Mutations in a minibinder for a Niallia circulans DUF1642 protein

The target is the DUF1642 domain-containing protein from Niallia circulans.

Target sequence: MTNVKPTLPREVANAIESLRNEGRDNYSIIRIIFGTPKSQLETDIQSFAYEISGKKNVDLLMSALINGYEVEQSPEDKLREYYDKLSDEMNTLPAASHSWLIRHAERDGIHKAIQILGITIDGINS

Starting binder sequence: SAEEEYERNLREYYFLQEQLEVLREYKQARAERQAASGEELSEEEAILNEVLDEQEAELIRRMEETAAALEAQ

Co-folded model of the target and the binder:
């Protein structure tokens, strides 16, 4: 099987890293899944493992520990990434070209949308 | 109260049962993937198998302890 890195929720990823900073190895963390949690960090990991029957998330968590993982992006992070992509593409296009104008309009739409929602996103409207 | 203790033990027994079922299914899925691959078991996979076996034995012991507590009630 190809070694695709799973994506973990931020809370679960933070719990794993906190335990690793305490010196816990992967096997110690695996024992949490099938044991009694002794802290909120351990509870967060176990709760994820058993979410909706637990069978799919146990396999995912094991793969994340062994192969590494990525952290789930927030909606704001995803929107910032898309906004930055549009800006980068505009830097390579002739000003006021059709392709440039499309991307400019998309950025304007993003600005209007987050203003209406009352959201502030660093790198867009901060 | 005795009724509250009994209910805690019963909930623990069923949760341990779920943990054991999940563990056994995970072990079976790993064994099937390893058999299908035809590859020799790596040292890392062997160590993980030992950890999982230890956890299975521990879950069984905890289920036996909880079952004994329920029978005493």
């Amino acid at each position: 099987m190809t070694n695709v890195k799973p994506t973990l929720p931020r809370e679960v990823a933070n719990a794993i890293e906190s335990l690793r900073n305490e010196g816990r190895d992967n096997y110690s963390i695996i024992r949490i899944i099938f044991g009694t949690p002794k802290s909120q960090l351990e509870t967060d990991i176990q709760s994820f493992a058993y979410e909706i029957s637990g069978k799919k998330n146990v396999d995912l968590l094991m793969s994340a520990l062994i192969n590494g993982y990525e952290v789930e992006q927030s909606p704001e992070d995803k929107l910032r990434e898309y906004y930055d992509k549009l800006s980068d593409e505009m830097n390579t296009l002739p000003a006021a070209s059709h392709s440039w104008l499309i991307r400019h309009a998309e950025r304007d739409g993003i600005h209007k949308a987050i203003q209406i929602l009352g959201i502030t996103i660093d790198g867009i409207n901060s | 109260s005795a009724e509250e203790e009994y209910e805690r033990n019963l909930r623990e027994y069923y949760f341990l049962q779920e943990q054991l079922e999940v563990l056994r299914e995970y072990k079976q899925a790993r064994a099937e993937r390893q058999a299908a691959s035809g590859e020799e078991l790596s040292e890392e996979e062997a160590i993980l198998n030992e950890v999982l076996d230890e956890q299975e034995a521990e879950l069984i012991r905890r289920m036996e302890e909880t079952a004994a507590a329920l029978e005493a009630q």

All structures and outcomes here are computed predictions, and none has been tested experimentally.

What does Q55M do in the binder's second helix?

Prediction: Q55M is expected to enhance affinity, and the variant becomes the current lead. Glutamine rests against the target's R31, while methionine keeps that contact and also reaches the target's F34. A flexible, nonpolar side chain probably suits both the aromatic ring and the hydrocarbon stem of the arginine.

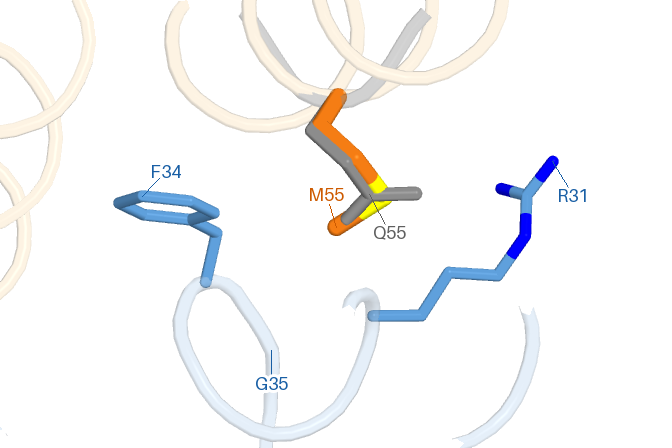
Q55M near the target's R31, F34 and G35, with the old side chain gray, the new one orange and target residues blue. The close-ups each come from a single predicted structure, whose polar contacts are dashed; some don't hold up in repeat predictions, and the text doesn't count them.

How does I47K, earlier in the same helix, compare?

Prediction: I47K ranks higher and is carried forward. Both side chains lie against the target's Y27, and elsewhere the binder's E25 loses its salt bridge to the target's K55. The contacts do not explain the gain, though lysine may suit the spot by offering a slender stem to the ring and a charged tip to water.

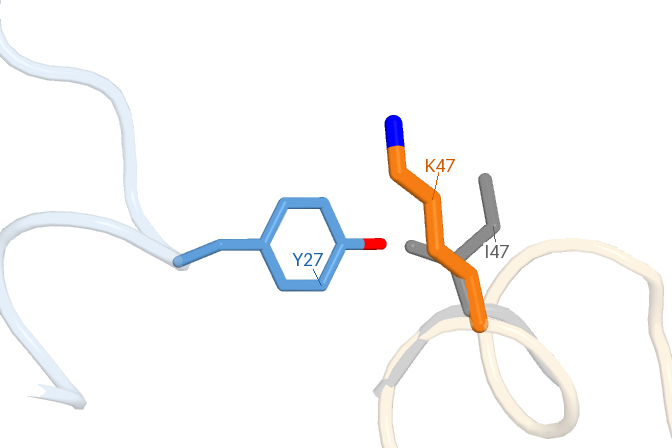
I47K beside the target's Y27.

What happens with E44L, one turn away?

Prediction: E44L is a far poorer predicted binder. Glutamate only grazes the target's Y27, yet with leucine the complex has no reliable modelled arrangement. So light a contact says little about why.

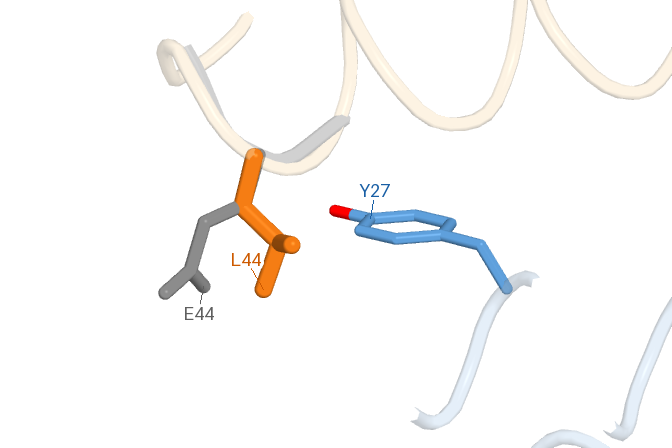
E44L near the target's Y27, with the variant overlaid on the current lead's pose.

Does K47L change the picture?

Prediction: K47L is predicted to bind much more weakly. Leucine still meets the target's Y27, but the binder's E18 loses contact with the target's Y50. Lysine outranks both isoleucine and leucine, which suggests that a branched, nonpolar side chain is a poorer match here.

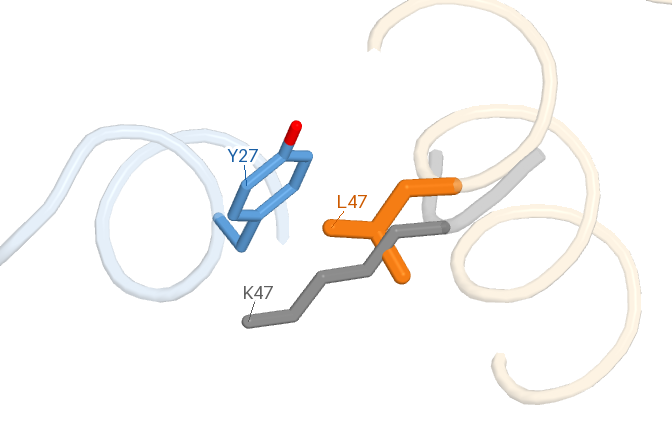
K47L beside the target's Y27.

What is the effect of R33A in the binder's first helix?

Prediction: R33A is predicted to be helpful and joins the current lead. Arginine forms a salt bridge with the target's D59, whereas alanine makes no lasting contact, and the binder's Y26 loses touch with D59 too. Lost contacts cannot account for the gain. Possibly the bridge is worth less than alanine's strong tendency to form a helix.

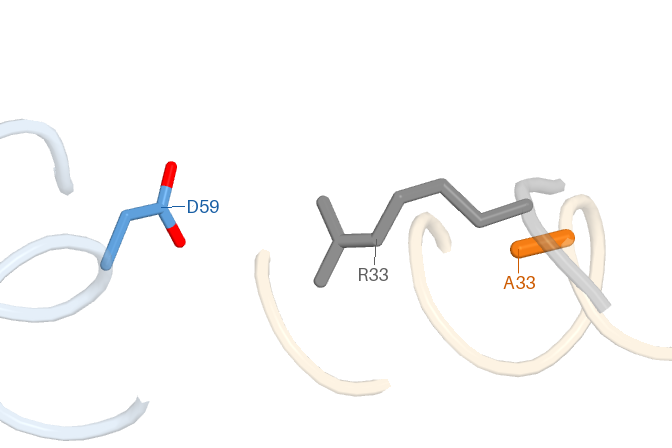
R33A and the target's D59.

How does the binder respond to E18D, also in the first helix?

Prediction: E18D ranks lower. Glutamate lies against the target's Y50, which aspartate, one carbon shorter, scarcely reaches. The binder's V22 also loses contact with the target's K55. The charge is unchanged, so reach may be what counts.

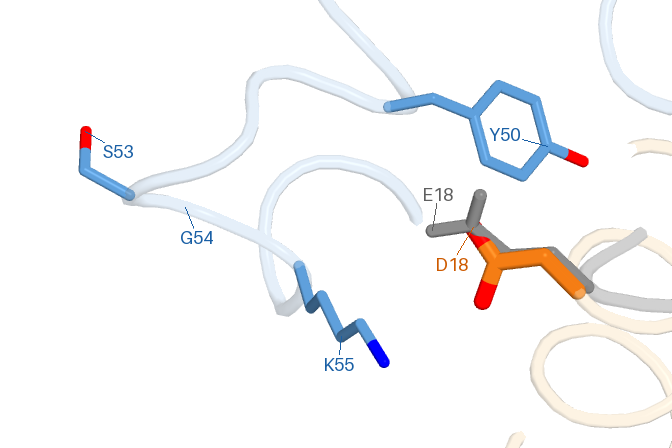
E18D near the target's Y50, G54 and K55.

And E18A at the same position?

Prediction: E18A is expected to reduce affinity. Alanine keeps no steady contact with the target, and the return of the salt bridge from the binder's E25 to the target's K55 does not compensate. Both replacements suggest that this position needs enough length to meet the target's Y50.

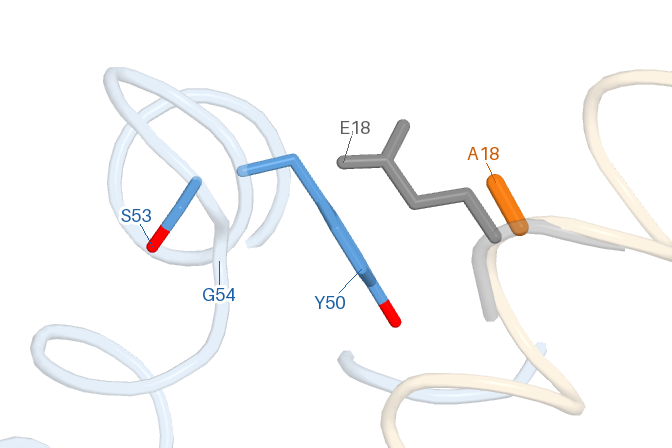
E18A near the target's Y50, S53 and G54.

What does M55Y do in the second helix?

Prediction: M55Y ranks far lower. Methionine fits against the target's R31 and F34, but with tyrosine the binder's placement becomes uncertain. A broad, rigid ring may be too bulky for a space that takes a flexible chain.

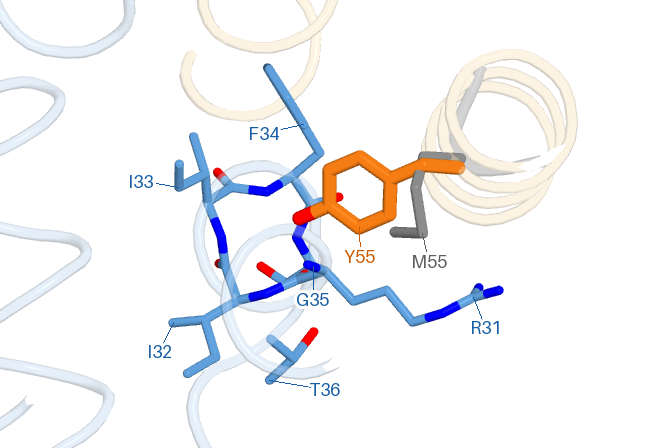
M55Y near the target's R31, F34 and G35, with the variant overlaid on the current lead's pose.

How do Y6R and R30L fare together in the first helix?

Prediction: The variant with Y6R and R30L is predicted to bind more tightly, and both mutations are kept. Neither position touches the target consistently, before or after. The effect may act through the binder's own helices, but the contacts offer no explanation, and neither mutation can be credited alone.

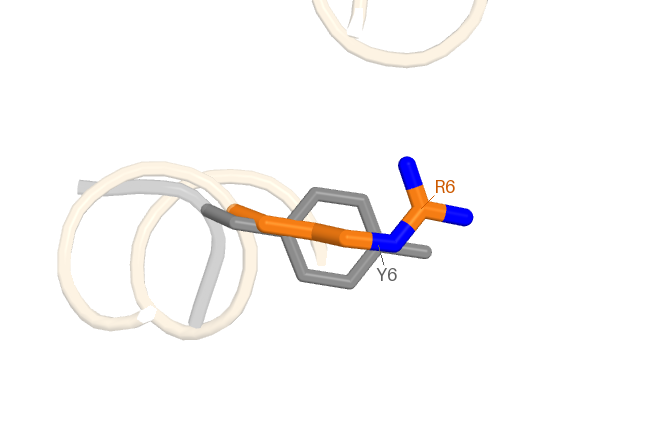
Y6R, with no target residue close enough to be drawn.

What about F15L in the first helix with V51I in the second?

Prediction: F15L with V51I is predicted to be very harmful. Phenylalanine rests on the target's Q46 and Y50, and leucine holds neither, while isoleucine keeps valine's contacts with the target's Y27 and R31. The binder's Q19 also loses its hydrogen bond to the backbone of the target's I33, and the binder's V22 and L52 part from the target's K55 and F34, respectively. Losing the ring may loosen the wider interface, though this variant cannot separate the two mutations.

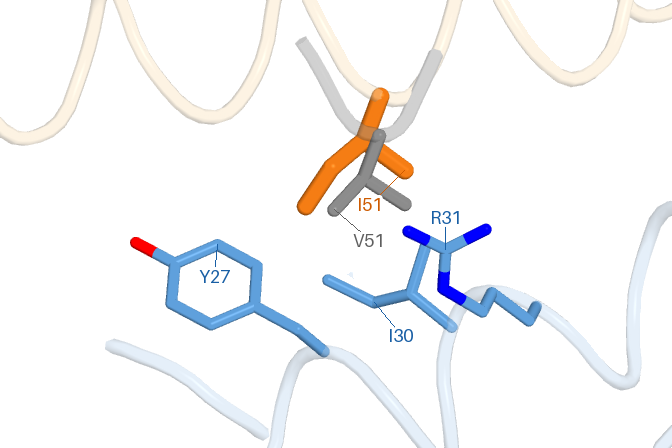
V51I near the target's Y27, I30 and R31.

What follows from Q19L in the first helix?

Prediction: Q19L is a much poorer predicted binder. Glutamine hydrogen-bonds to the backbone of the target's I33 and G35 and leans on its Y50. Leucine's side chain cannot form hydrogen bonds, and the variant has no dependable pose, so those bonds probably help fix the binder in place.

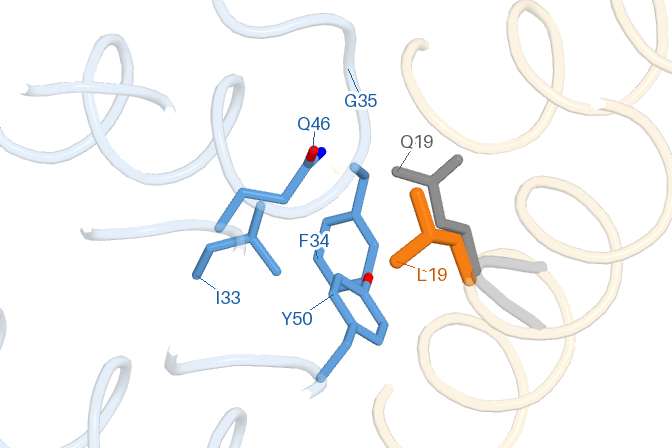
Q19L near the target's I33, G35 and Y50, with the variant overlaid on the current lead's pose.

How does M55R compare with the current lead?

Prediction: M55R is expected to reduce affinity sharply. In place of methionine's contacts with the target's R31 and F34, no convincing arrangement emerges. Arginine would bring a large, positive group next to R31, so repulsion and crowding are both plausible causes.

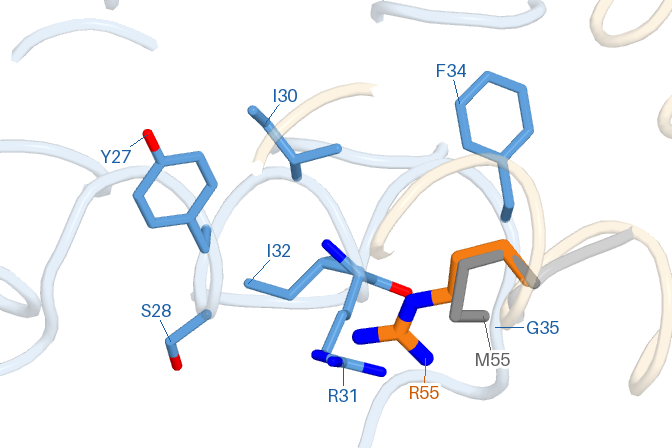
M55R near the target's R31 and F34, with the variant overlaid on the current lead's pose.

What do E25F and Y26W do as neighbors in the first helix?

Prediction: E25F with Y26W ranks lower. Phenylalanine touches the target's K55 as glutamate does, and tryptophan adds the target's M1 and D59 to tyrosine's contact with M62. However, the binder's V22 shifts from the target's Y50 to F34, and the binder's L48 leaves the target's M62. The larger rings may disturb the surrounding fit, though neither can be singled out.

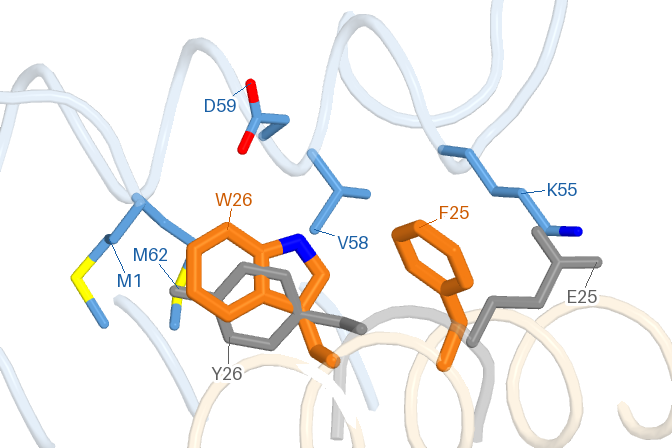
E25F and Y26W near the target's M1, K55, D59 and M62.

What does V51I do by itself?

Prediction: V51I is predicted to be harmless, ranking about level with the current lead, which keeps valine. Both side chains meet the target's Y27 and R31. This points to F15L as the likely source of the earlier pair's loss, although F15L is not tested alone.

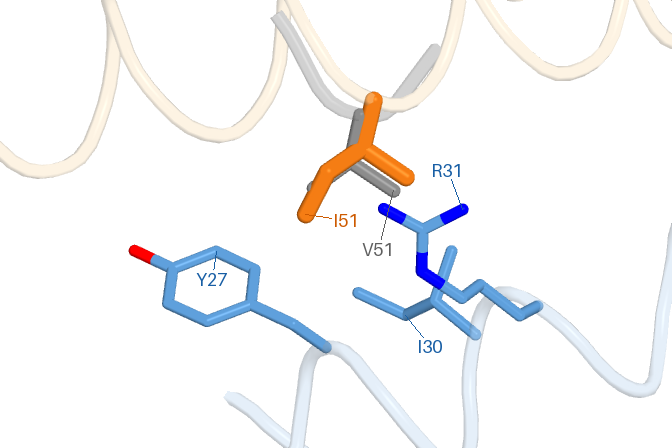
V51I beside the target's Y27, I30 and R31.

How do Y26R and A29L fare in the first helix?

Prediction: The variant with Y26R and A29L is predicted to bind more weakly. Arginine keeps tyrosine's contact with the target's M62 and adds a salt bridge to its D59, while leucine loses alanine's faint contact with the target's K55. The binder's V22 again trades the target's Y50 for F34. That shift accompanies both variants that replace Y26 and may contribute, but each carries a second mutation.

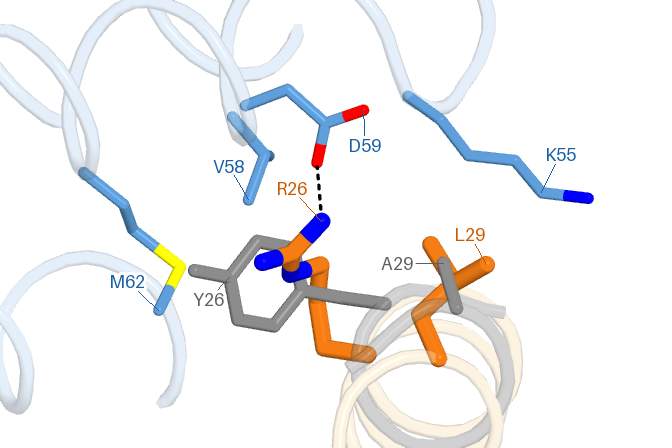
Y26R and A29L near the target's K55, D59 and M62.

What is the effect of V51T in the second helix?

Prediction: V51T leaves predicted affinity essentially unchanged and is not adopted. Threonine, shaped like valine but polar, keeps the contact with the target's R31 and loses the one with Y27. That contact appears dispensable at this position.

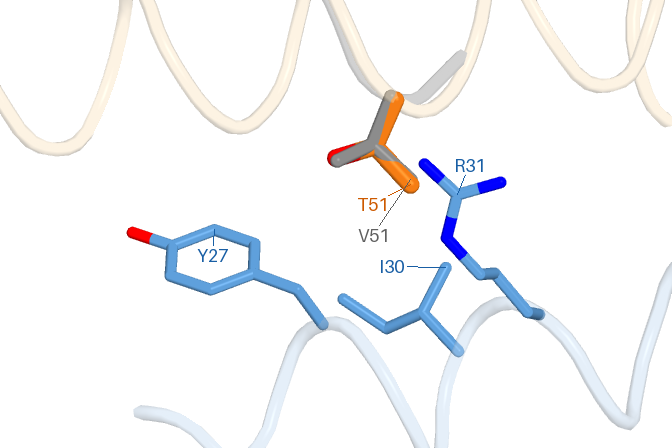
V51T near the target's Y27, I30 and R31.

What happens with M55E?

Prediction: M55E ranks about the same, and methionine stays. Glutamate retains the contacts with the target's R31 and F34 and adds a salt bridge to R31, while the binder's Q19 gains contact with F34. The charge pairing may offset the cost of placing a polar group by the ring, an advantage that the original glutamine lacks.

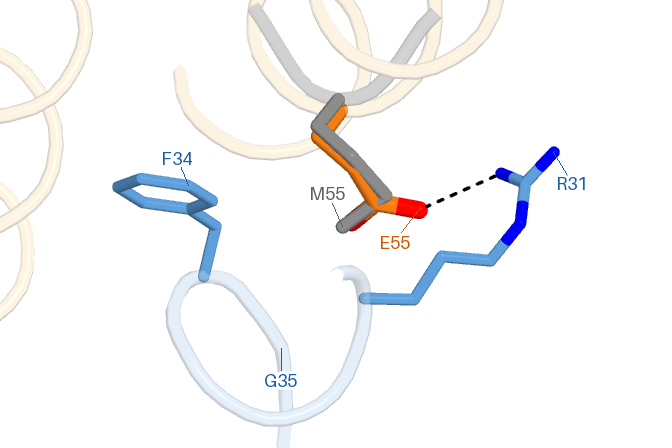
M55E near the target's R31, F34 and G35.

And V51L?

Prediction: V51L makes no clear difference to predicted binding, so valine remains. Leucine reaches the target's I30 as well as Y27 and R31. With four side chains performing alike, the position seems tolerant of modest changes in size and polarity.

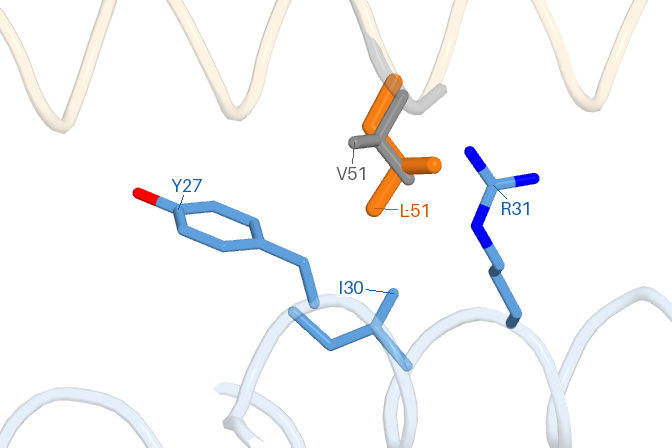
V51L beside the target's Y27, I30 and R31.

What does E54Q do in the second helix?

Prediction: E54Q is a poorer predicted binder. Glutamate's salt bridge with the target's R31 becomes a neutral hydrogen bond. Since the two side chains are nearly the same shape, the negative charge is probably what matters.

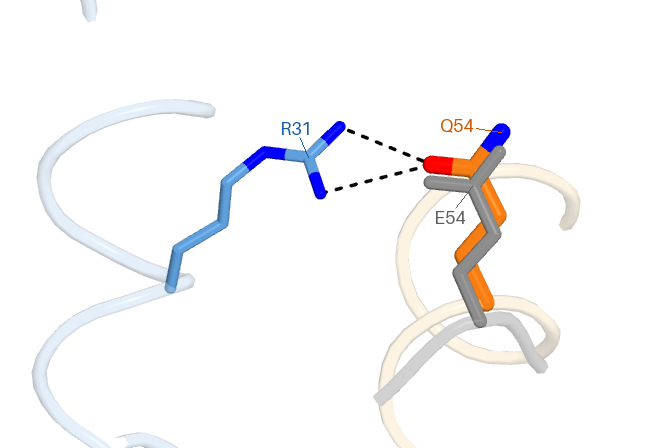
E54Q beside the target's R31.

The best design overall carries Y6R, R30L, R33A, I47K and Q55M. It ranks far higher than the start, and its interface is predicted with confidence.

Final binder sequence: SAEEERERNLREYYFLQEQLEVLREYKQALAEAQAASGEELSEEEAKLNEVLDEMEAELIRRMEETAAALEAQ

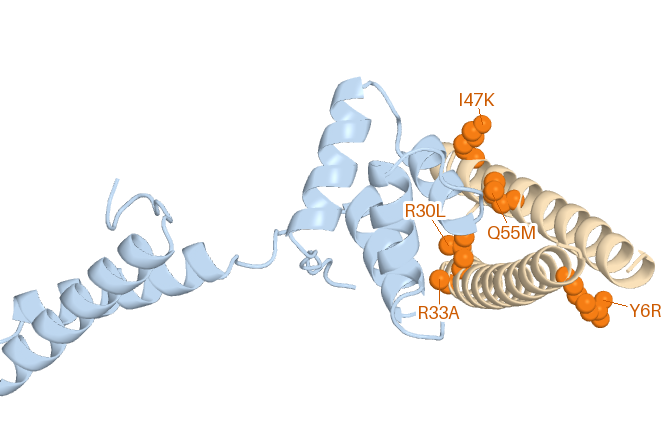
The final complex, with the target pale blue, the binder pale orange and side chains that differ from the start as orange spheres.

What does this target want from a binder?

In the first helix, the predictions favor glutamine at 19 to hydrogen-bond with the target's backbone at I33 and G35, glutamate's reach at 18 to meet the target's Y50, and probably an aromatic ring at 15 against the target's Q46 and Y50. In the second helix, they favor lysine at 47 beside the target's Y27, a negative charge at 54 for the target's R31, and flexible methionine or glutamate at 55 across R31 and F34. Position 51 is forgiving. The binder's nonpolar L23, L52 and L59 against the target's F34, and V22, Y26 and L48 against the patch formed by the target's Y50, V58 and M62, also line the interface, though none is tested alone.

The predictions argue against leucine at binder positions 19, 44 and 47, shorter side chains at 18, and tyrosine or arginine at 55. Extra contacts do not by themselves raise a design's rank, and while the salt bridge to the target's R31 appears worth keeping, a bridge to its D59 does not appear necessary.